The site on this bacterial DUF3781 domain-containing protein posed a mixed chemical problem. It combined a strand's backbone amides and carbonyls, aliphatic side chains and a helix rich in charged residues, so a binder had to cover greasy surface without leaving polar groups buried and unpaired.

Target sequence: MIQNERLSSEDVKEHLERLKKIQLVQPDRINLHGVTLYGAVAGMIVENDADRYAYKQGLFVLRQKGNLVEIINDENFIPKEWKIE

Starting minibinder, 92 residues: HELEEIEEEIEALEELIEEFEDLPSSTNTILILVGDTLIVIPVPPGVDLPKPIIRRLRAIFGDDVIITVRYVRRRGRRYVIIVVRIRRRRRQ

The predicted pose of the binder on its target:
């Protein structure tokens, strides 16, 4: 069950599993040689444990406020790279 | 030409989306390709996240880029493919 407005640590975990599956796609079905995969998660209300977990796991965190979106990761954030090979 | 390269990238991302059809997720998804970087973002159902993202990309890159947006609908799921390419100037 996904809460539409709230980003939880469980939503972050679910997306990490999705990124792992994307990374394992066979190369001959995907012609994106040399492309680096990054992940992001989004919500209107970002729970503190979700924000911290996403940061630790190397995911960008997007917060939507009305019709605006911001990346809330600070300048020290280092995004994780998943390679598609 | 730049447009042919962009279309090839879009076709590759459409093939990637076909792999999503076998995943158990019902989440809508934005795929952003900037050069050799791909970003994948699940989209909350009640929000119009693609428009603010496209606006931000245009503000960051200005007139030096081509931004191509492709909307894809598969089995009740919505995907937005955004390809950002730096415009190539003619070389002399």
């Amino acid at each position: 069950m996904i809460q539409n407005e709230r980003l939880s640590s469980e939503d972050v975990k679910e997306h990490l599993e999705r990124l792992k599956k994307i990374q394992l796609v066979q190369p001959d079905r995907i012609n994106l040689h040399g492309v680096t995969l990054y992940g992001a998660v989004a919500g209107m209300i970002v729970e503190n444990d979700a924000d911290r977990y996403a940061y630790k796991q190397g995911l960008f965190v997007l917060r939507q406020k009305g019709n605006l979106v911001e990346i809330i990761n600070d300048e020290n954030f280092i995004p994780k790279e998943w390679k598609i090979e | 030409h730049e447009l042919e390269e962009i279309e090839e990238e879009i076709e590759a991302l459409e093939e990637l989306i076909e792999e999503f059809e076998d995943l158990p997720s019902s989440t809508n998804t934005i795929l952003i390709l900037v050069g050799d970087t791909l970003i994948v973002i699940p989209v909350p159902p009640g929000v119009d996240l693609p428009k603010p993202i496209i606006r931000r990309l245009r503000a960051i890159f200005g007139d030096d880029v081509i931004i191509t947006v492709r909307y894809v609908r598969r089995r009740g799921r919505r995907y937005v493919i955004i390809v950002v390419r730096i415009r190539r100037r003619r070389r002399q």

The starting design paired its second strand with the target's Thr36 to Ala40, laid its first helix against the target's Ile22, Val25, Ile30 and Leu32, and reached the target's Val69 with its second helix. All structures and effects on binding described here were computed, not measured. Each candidate was made from, and compared with, the current lead, meaning the best design up to that point.

The first candidate, I39F, left predicted affinity essentially unchanged. On the binder's second strand, Ile39 had only grazed the target's Tyr38 and Ala40, whereas phenylalanine rested against the target's Tyr38 and Phe60. The added aromatic contact brought no evident benefit, and the mutation was not kept.

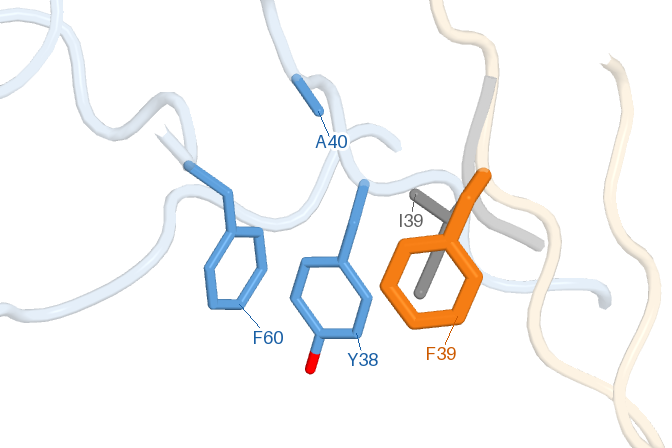
I39F beside Tyr38, Ala40 and Phe60, with the old side chain gray, the new one orange and the target's residues blue. Only one of the repeated predictions is pictured each time, with dashes for its possible hydrogen bonds; the text goes by what most predictions agree on, which may be fewer bonds.

L16P with D36T was predicted to weaken binding severely, and no reliable complex emerged. The binder's Leu16 had touched the target's Ile30, and its loop residue Asp36 had shared a backbone hydrogen bond with the target's Thr36. Proline could have disrupted the first helix, but neither mutation was tested alone.

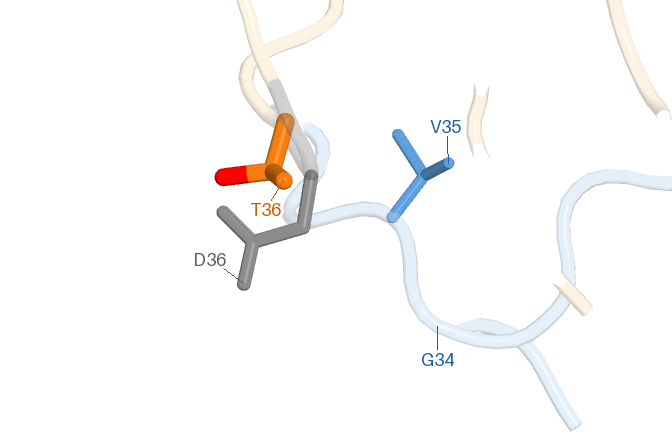
D36T near the target's Gly34 and Val35.

I39M had a neutral predicted effect. The flexible methionine settled against the target's Tyr38, Ala40 and Phe60, again making more contact than isoleucine. Extra packing from this strand position apparently counted for little, and the starting design remained the current lead.

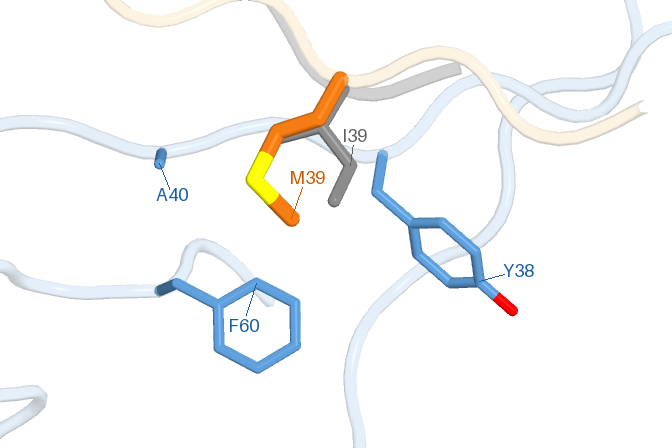
I39M with the target's Tyr38, Ala40 and Phe60.

With L38P, I39F and R73K together, predicted affinity fell steeply, and the binder could not be placed with confidence. Its Leu38 had hydrogen-bonded to the backbone of the target's Thr36 and Tyr38 while leaning on the target's Leu37. Proline lacks the amide hydrogen that strand pairing needs, making it the likeliest cause, since I39F alone was neutral and the binder's Arg73, on the third strand, had no consistent target contact.

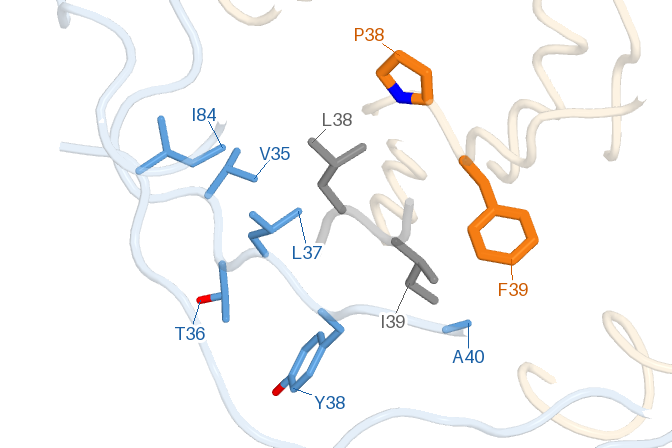
L38P and I39F laid onto the earlier design's pose, near the target's Thr36, Leu37, Tyr38 and Ala40.

V47A made no appreciable difference to predicted binding. From a binder loop, Val47 had brushed the target's Met44 and Gln64, and alanine kept only a faint contact with the latter. The valine seemed to offer little that could be lost.

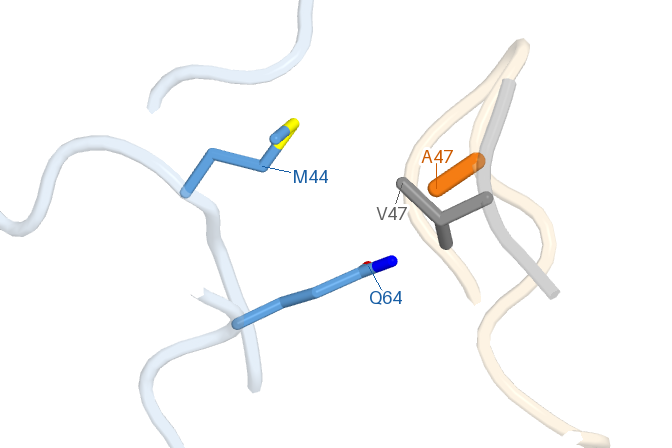
V47A beside the target's Met44 and Gln64.

The predicted effect of L13E with P44F was strongly negative, leaving no trustworthy pose. The binder's Leu13, in the first helix, had skimmed the target's Leu32, and its loop residue Pro44 had sat on the target's Ala42. Either a charge near hydrophobic surface or a bulky ring replacing a rigid proline could have been responsible.

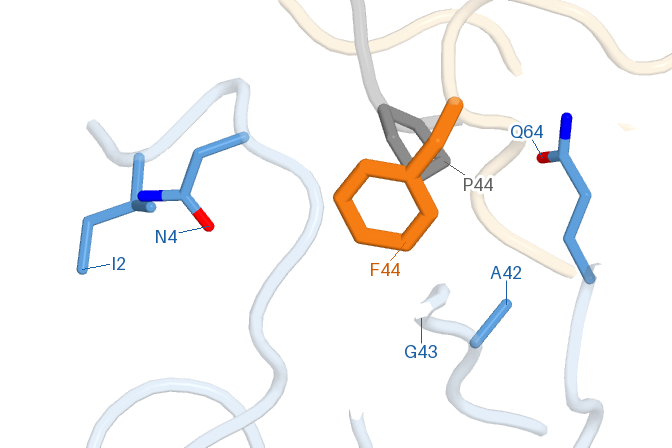
P44F among the target's Asn4, Ala42, Gly43 and Gln64.

V47M raised predicted affinity and became the current lead. Where valine had hardly reached the target, methionine lay against its Glu5, Gly43, Met44 and Gln64. Together with the neutral alanine result, this suggested that a long, pliable side chain could use surface beyond the reach of short ones.

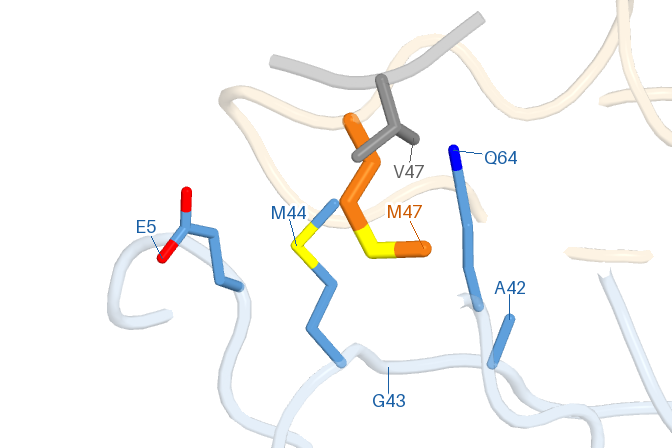
V47M with the target's Glu5, Gly43, Met44 and Gln64.

Combining E19Y with L38Y sent predicted affinity sharply down, and the binding mode became uncertain. The binder's Glu19, in the first helix, had contacted the target's Val25, and its Leu38 the target's Leu37. Tyrosine may have been too bulky beside the paired strands, although the helix mutation could also have contributed.

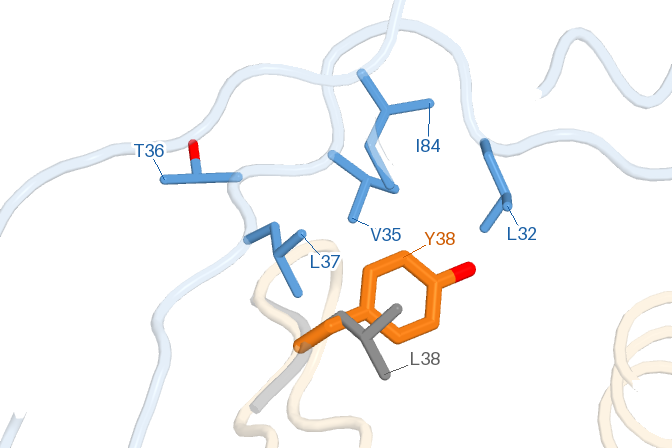
L38Y overlaid on the earlier design's pose, near the target's Leu32, Val35 and Leu37.

Predicted binding held steady with L23Y. In the loop after the binder's first helix, tyrosine preserved leucine's packing against the target's Arg18 and Lys21 and added a hydrogen bond to that arginine's backbone. Such a bond may merely have replaced one to water, and the mutation was not carried forward.

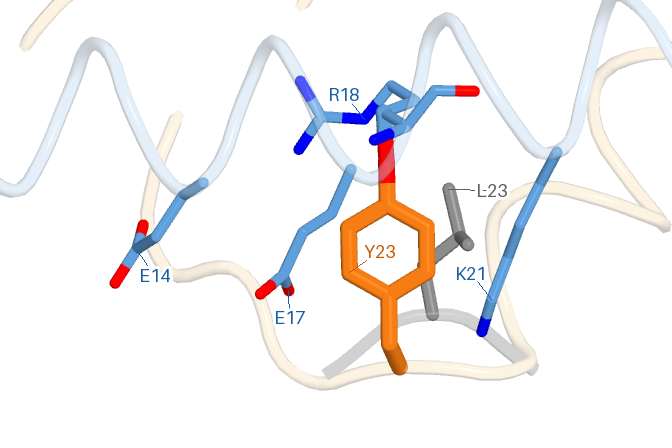
L23Y beside the target's Arg18 and Lys21.

L38R alone was predicted to weaken binding drastically. No dependable pose remained, which showed that a change at this strand position was enough to undo the modelled interface. Arginine can still make backbone hydrogen bonds, so the trouble was probably its length and charge where leucine had met the target's hydrophobic Leu37.

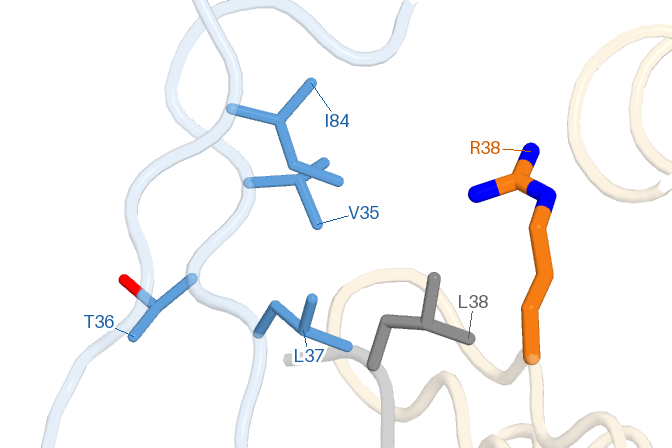
L38R placed on the earlier design's pose, near the target's Val35, Leu37 and Ile84.

E19D left predicted affinity about where it was. The shorter acid on the binder's first helix gave up packing against the target's Val25 and formed a salt bridge with the target's Arg29, perhaps an even exchange. Glutamate stayed.

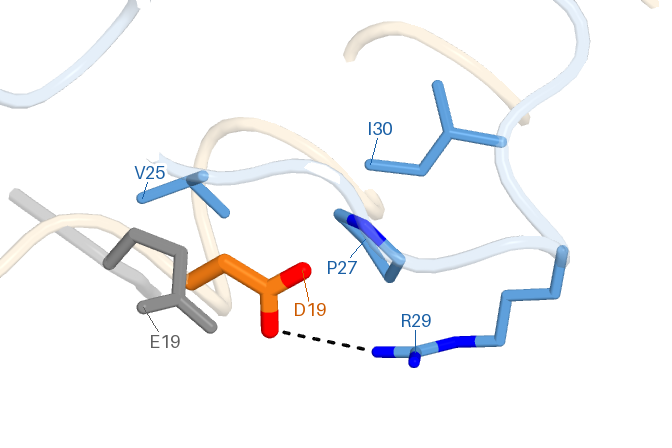
E19D with the target's Val25, Arg29 and Ile30.

For the loop mutations S25A and D48Y, the predicted effect was negligible. Alanine lost serine's glancing contacts with the target's Glu14 and Arg18, while tyrosine, like aspartate, only skirted the target's Gln64. Both positions appeared peripheral in this design.

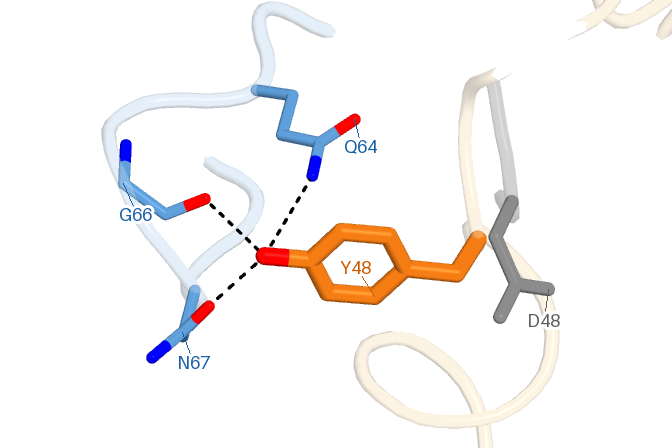
D48Y near the target's Gln64, Gly66 and Asn67.

F20L with R75K was predicted to strengthen binding, and both entered the current lead. In the binder's first helix, Phe20 had contacted the target's Ile22, whereas leucine engaged the target's Arg18 as well. Binder loop position 75 had no stable target contact before or after, so a better aliphatic fit was the more plausible explanation, though no candidate isolated it.

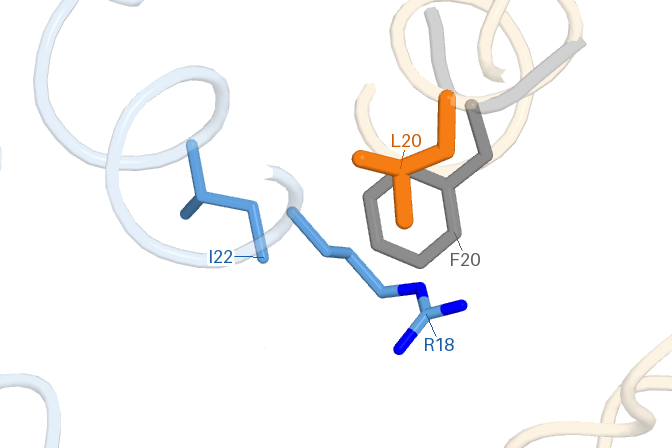
F20L beside the target's Arg18 and Ile22.

L23V, L38M and I41F together produced a large fall in predicted affinity. Valine lost the binder loop's hold on the target's Arg18 and Lys21. On the binder's strand, however, Met38 kept the backbone pairing and the contact with the target's Leu37, and Phe41 still met the target's Ala40 and Leu62. The contacts did not readily explain so large a loss.

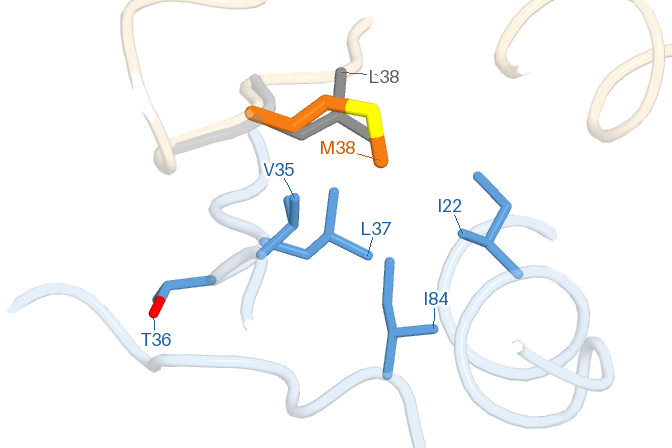
L38M among the target's Ile22, Val35, Leu37 and Ile84.

P42A had a positive predicted effect and was carried forward. Like proline, alanine touched the target's His15, but it also formed backbone hydrogen bonds with the target's Ala40 and Ala42. Restoring an amide hydrogen probably let the binder's second strand pair further along the target. Elsewhere, the binder's Ser26 gained hydrogen bonds to the target's Glu14.

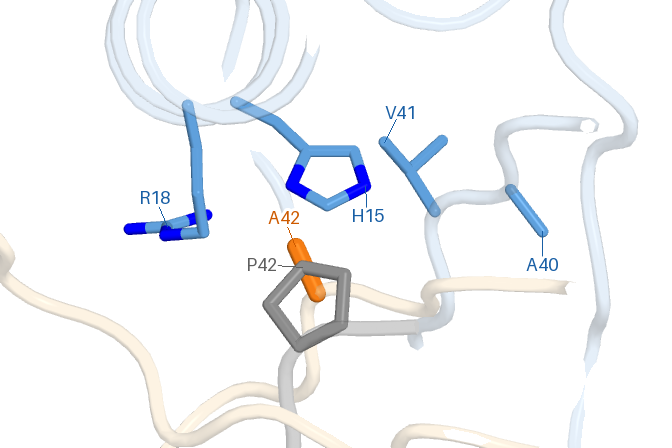
P42A with the target's His15, Ala40 and Val41.

With A12T, V40T and P52L, predicted affinity rose, giving a new current lead. On the binder's strand, Thr40 kept valine's backbone bonds but traded packing against the target's His15, Ile22 and Leu37 for a side-chain hydrogen bond to that histidine. In the second helix, Leu52 met the target's Gln64 and Asn67 instead of Val69. In the first, Thr12 made only light contact where alanine had rested on the target's Pro27 and Ile30. The gain could not be assigned to any one mutation.

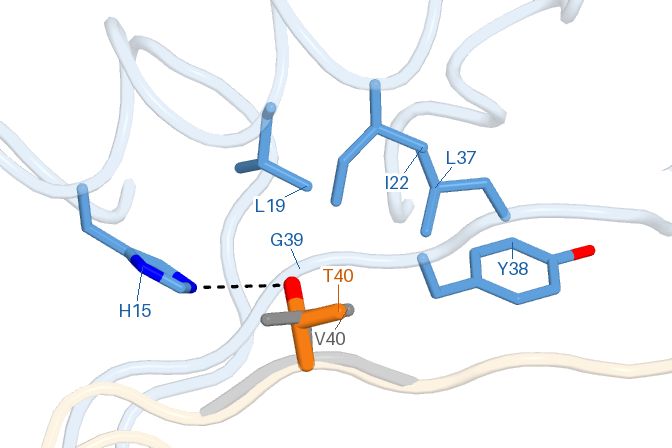
V40T near the target's His15, Ile22, Leu37 and Tyr38.

S26A scarcely moved predicted affinity and was not kept. The binder loop lost its side-chain hydrogen bond to the target's Glu14 but retained the one from its backbone, while the binder's Thr29 gained a bond to the target's Arg18. The serine hydroxyl therefore seemed dispensable.

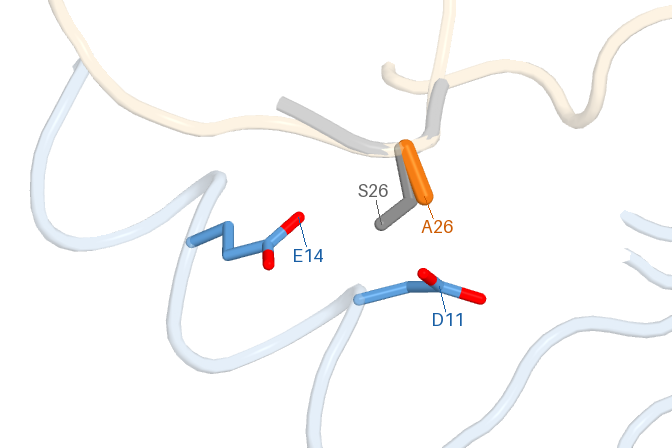
S26A beside the target's Asp11 and Glu14.

The best design overall carried A12T, F20L, V40T, P42A, V47M, P52L and R75K. Its predicted binding was far better than that of the start, and its interface was modelled with confidence.

Final sequence: HELEEIEEEIETLEELIEELEDLPSSTNTILILVGDTLITIAVPPGMDLPKLIIRRLRAIFGDDVIITVRYVRRKGRRYVIIVVRIRRRRRQ

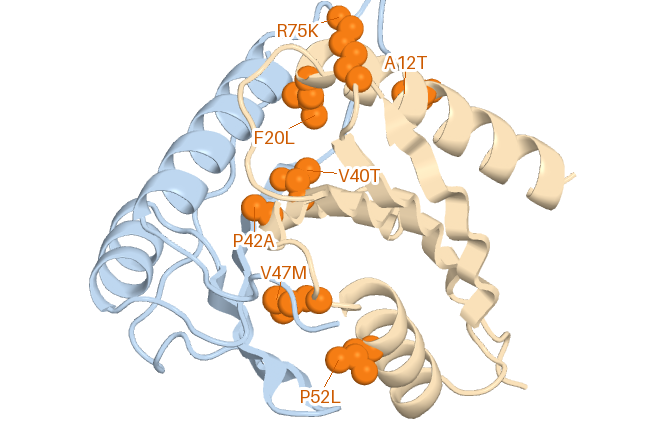
The final complex, with the target pale blue, the binder pale orange and side chains that differ from the start shown as orange spheres.

The predictions favored, above all, a binder strand paired with the target from Thr36 to Ala42, through the backbone of binder positions 36, 38, 40 and 42. Along that strand they favored leucine at 38 and a small residue with a free amide, alanine, at 42. Position 40 accepted valine or threonine, the latter offering a hydroxyl to the target's His15. On one flank, the best design used leucines at 16, 20 and 23 to cover the target's Leu32, Ile22, Arg18 and Lys21. On the other, position 47 benefited from methionine's reach, alongside the binder's Ile41, Pro44, Leu49 and Leu52.

The predictions argued against proline within the pairing strand and against replacing the binder's Leu38, since every candidate that did so fared much worse, although only arginine was tested alone. Proline in the first helix, a charge at 13, valine at 23 and aromatic rings at 19, 41 or 44 were suspect only as parts of combinations. Extra packing at 39 and changes to polar contacts at the rim brought no clear predicted gain.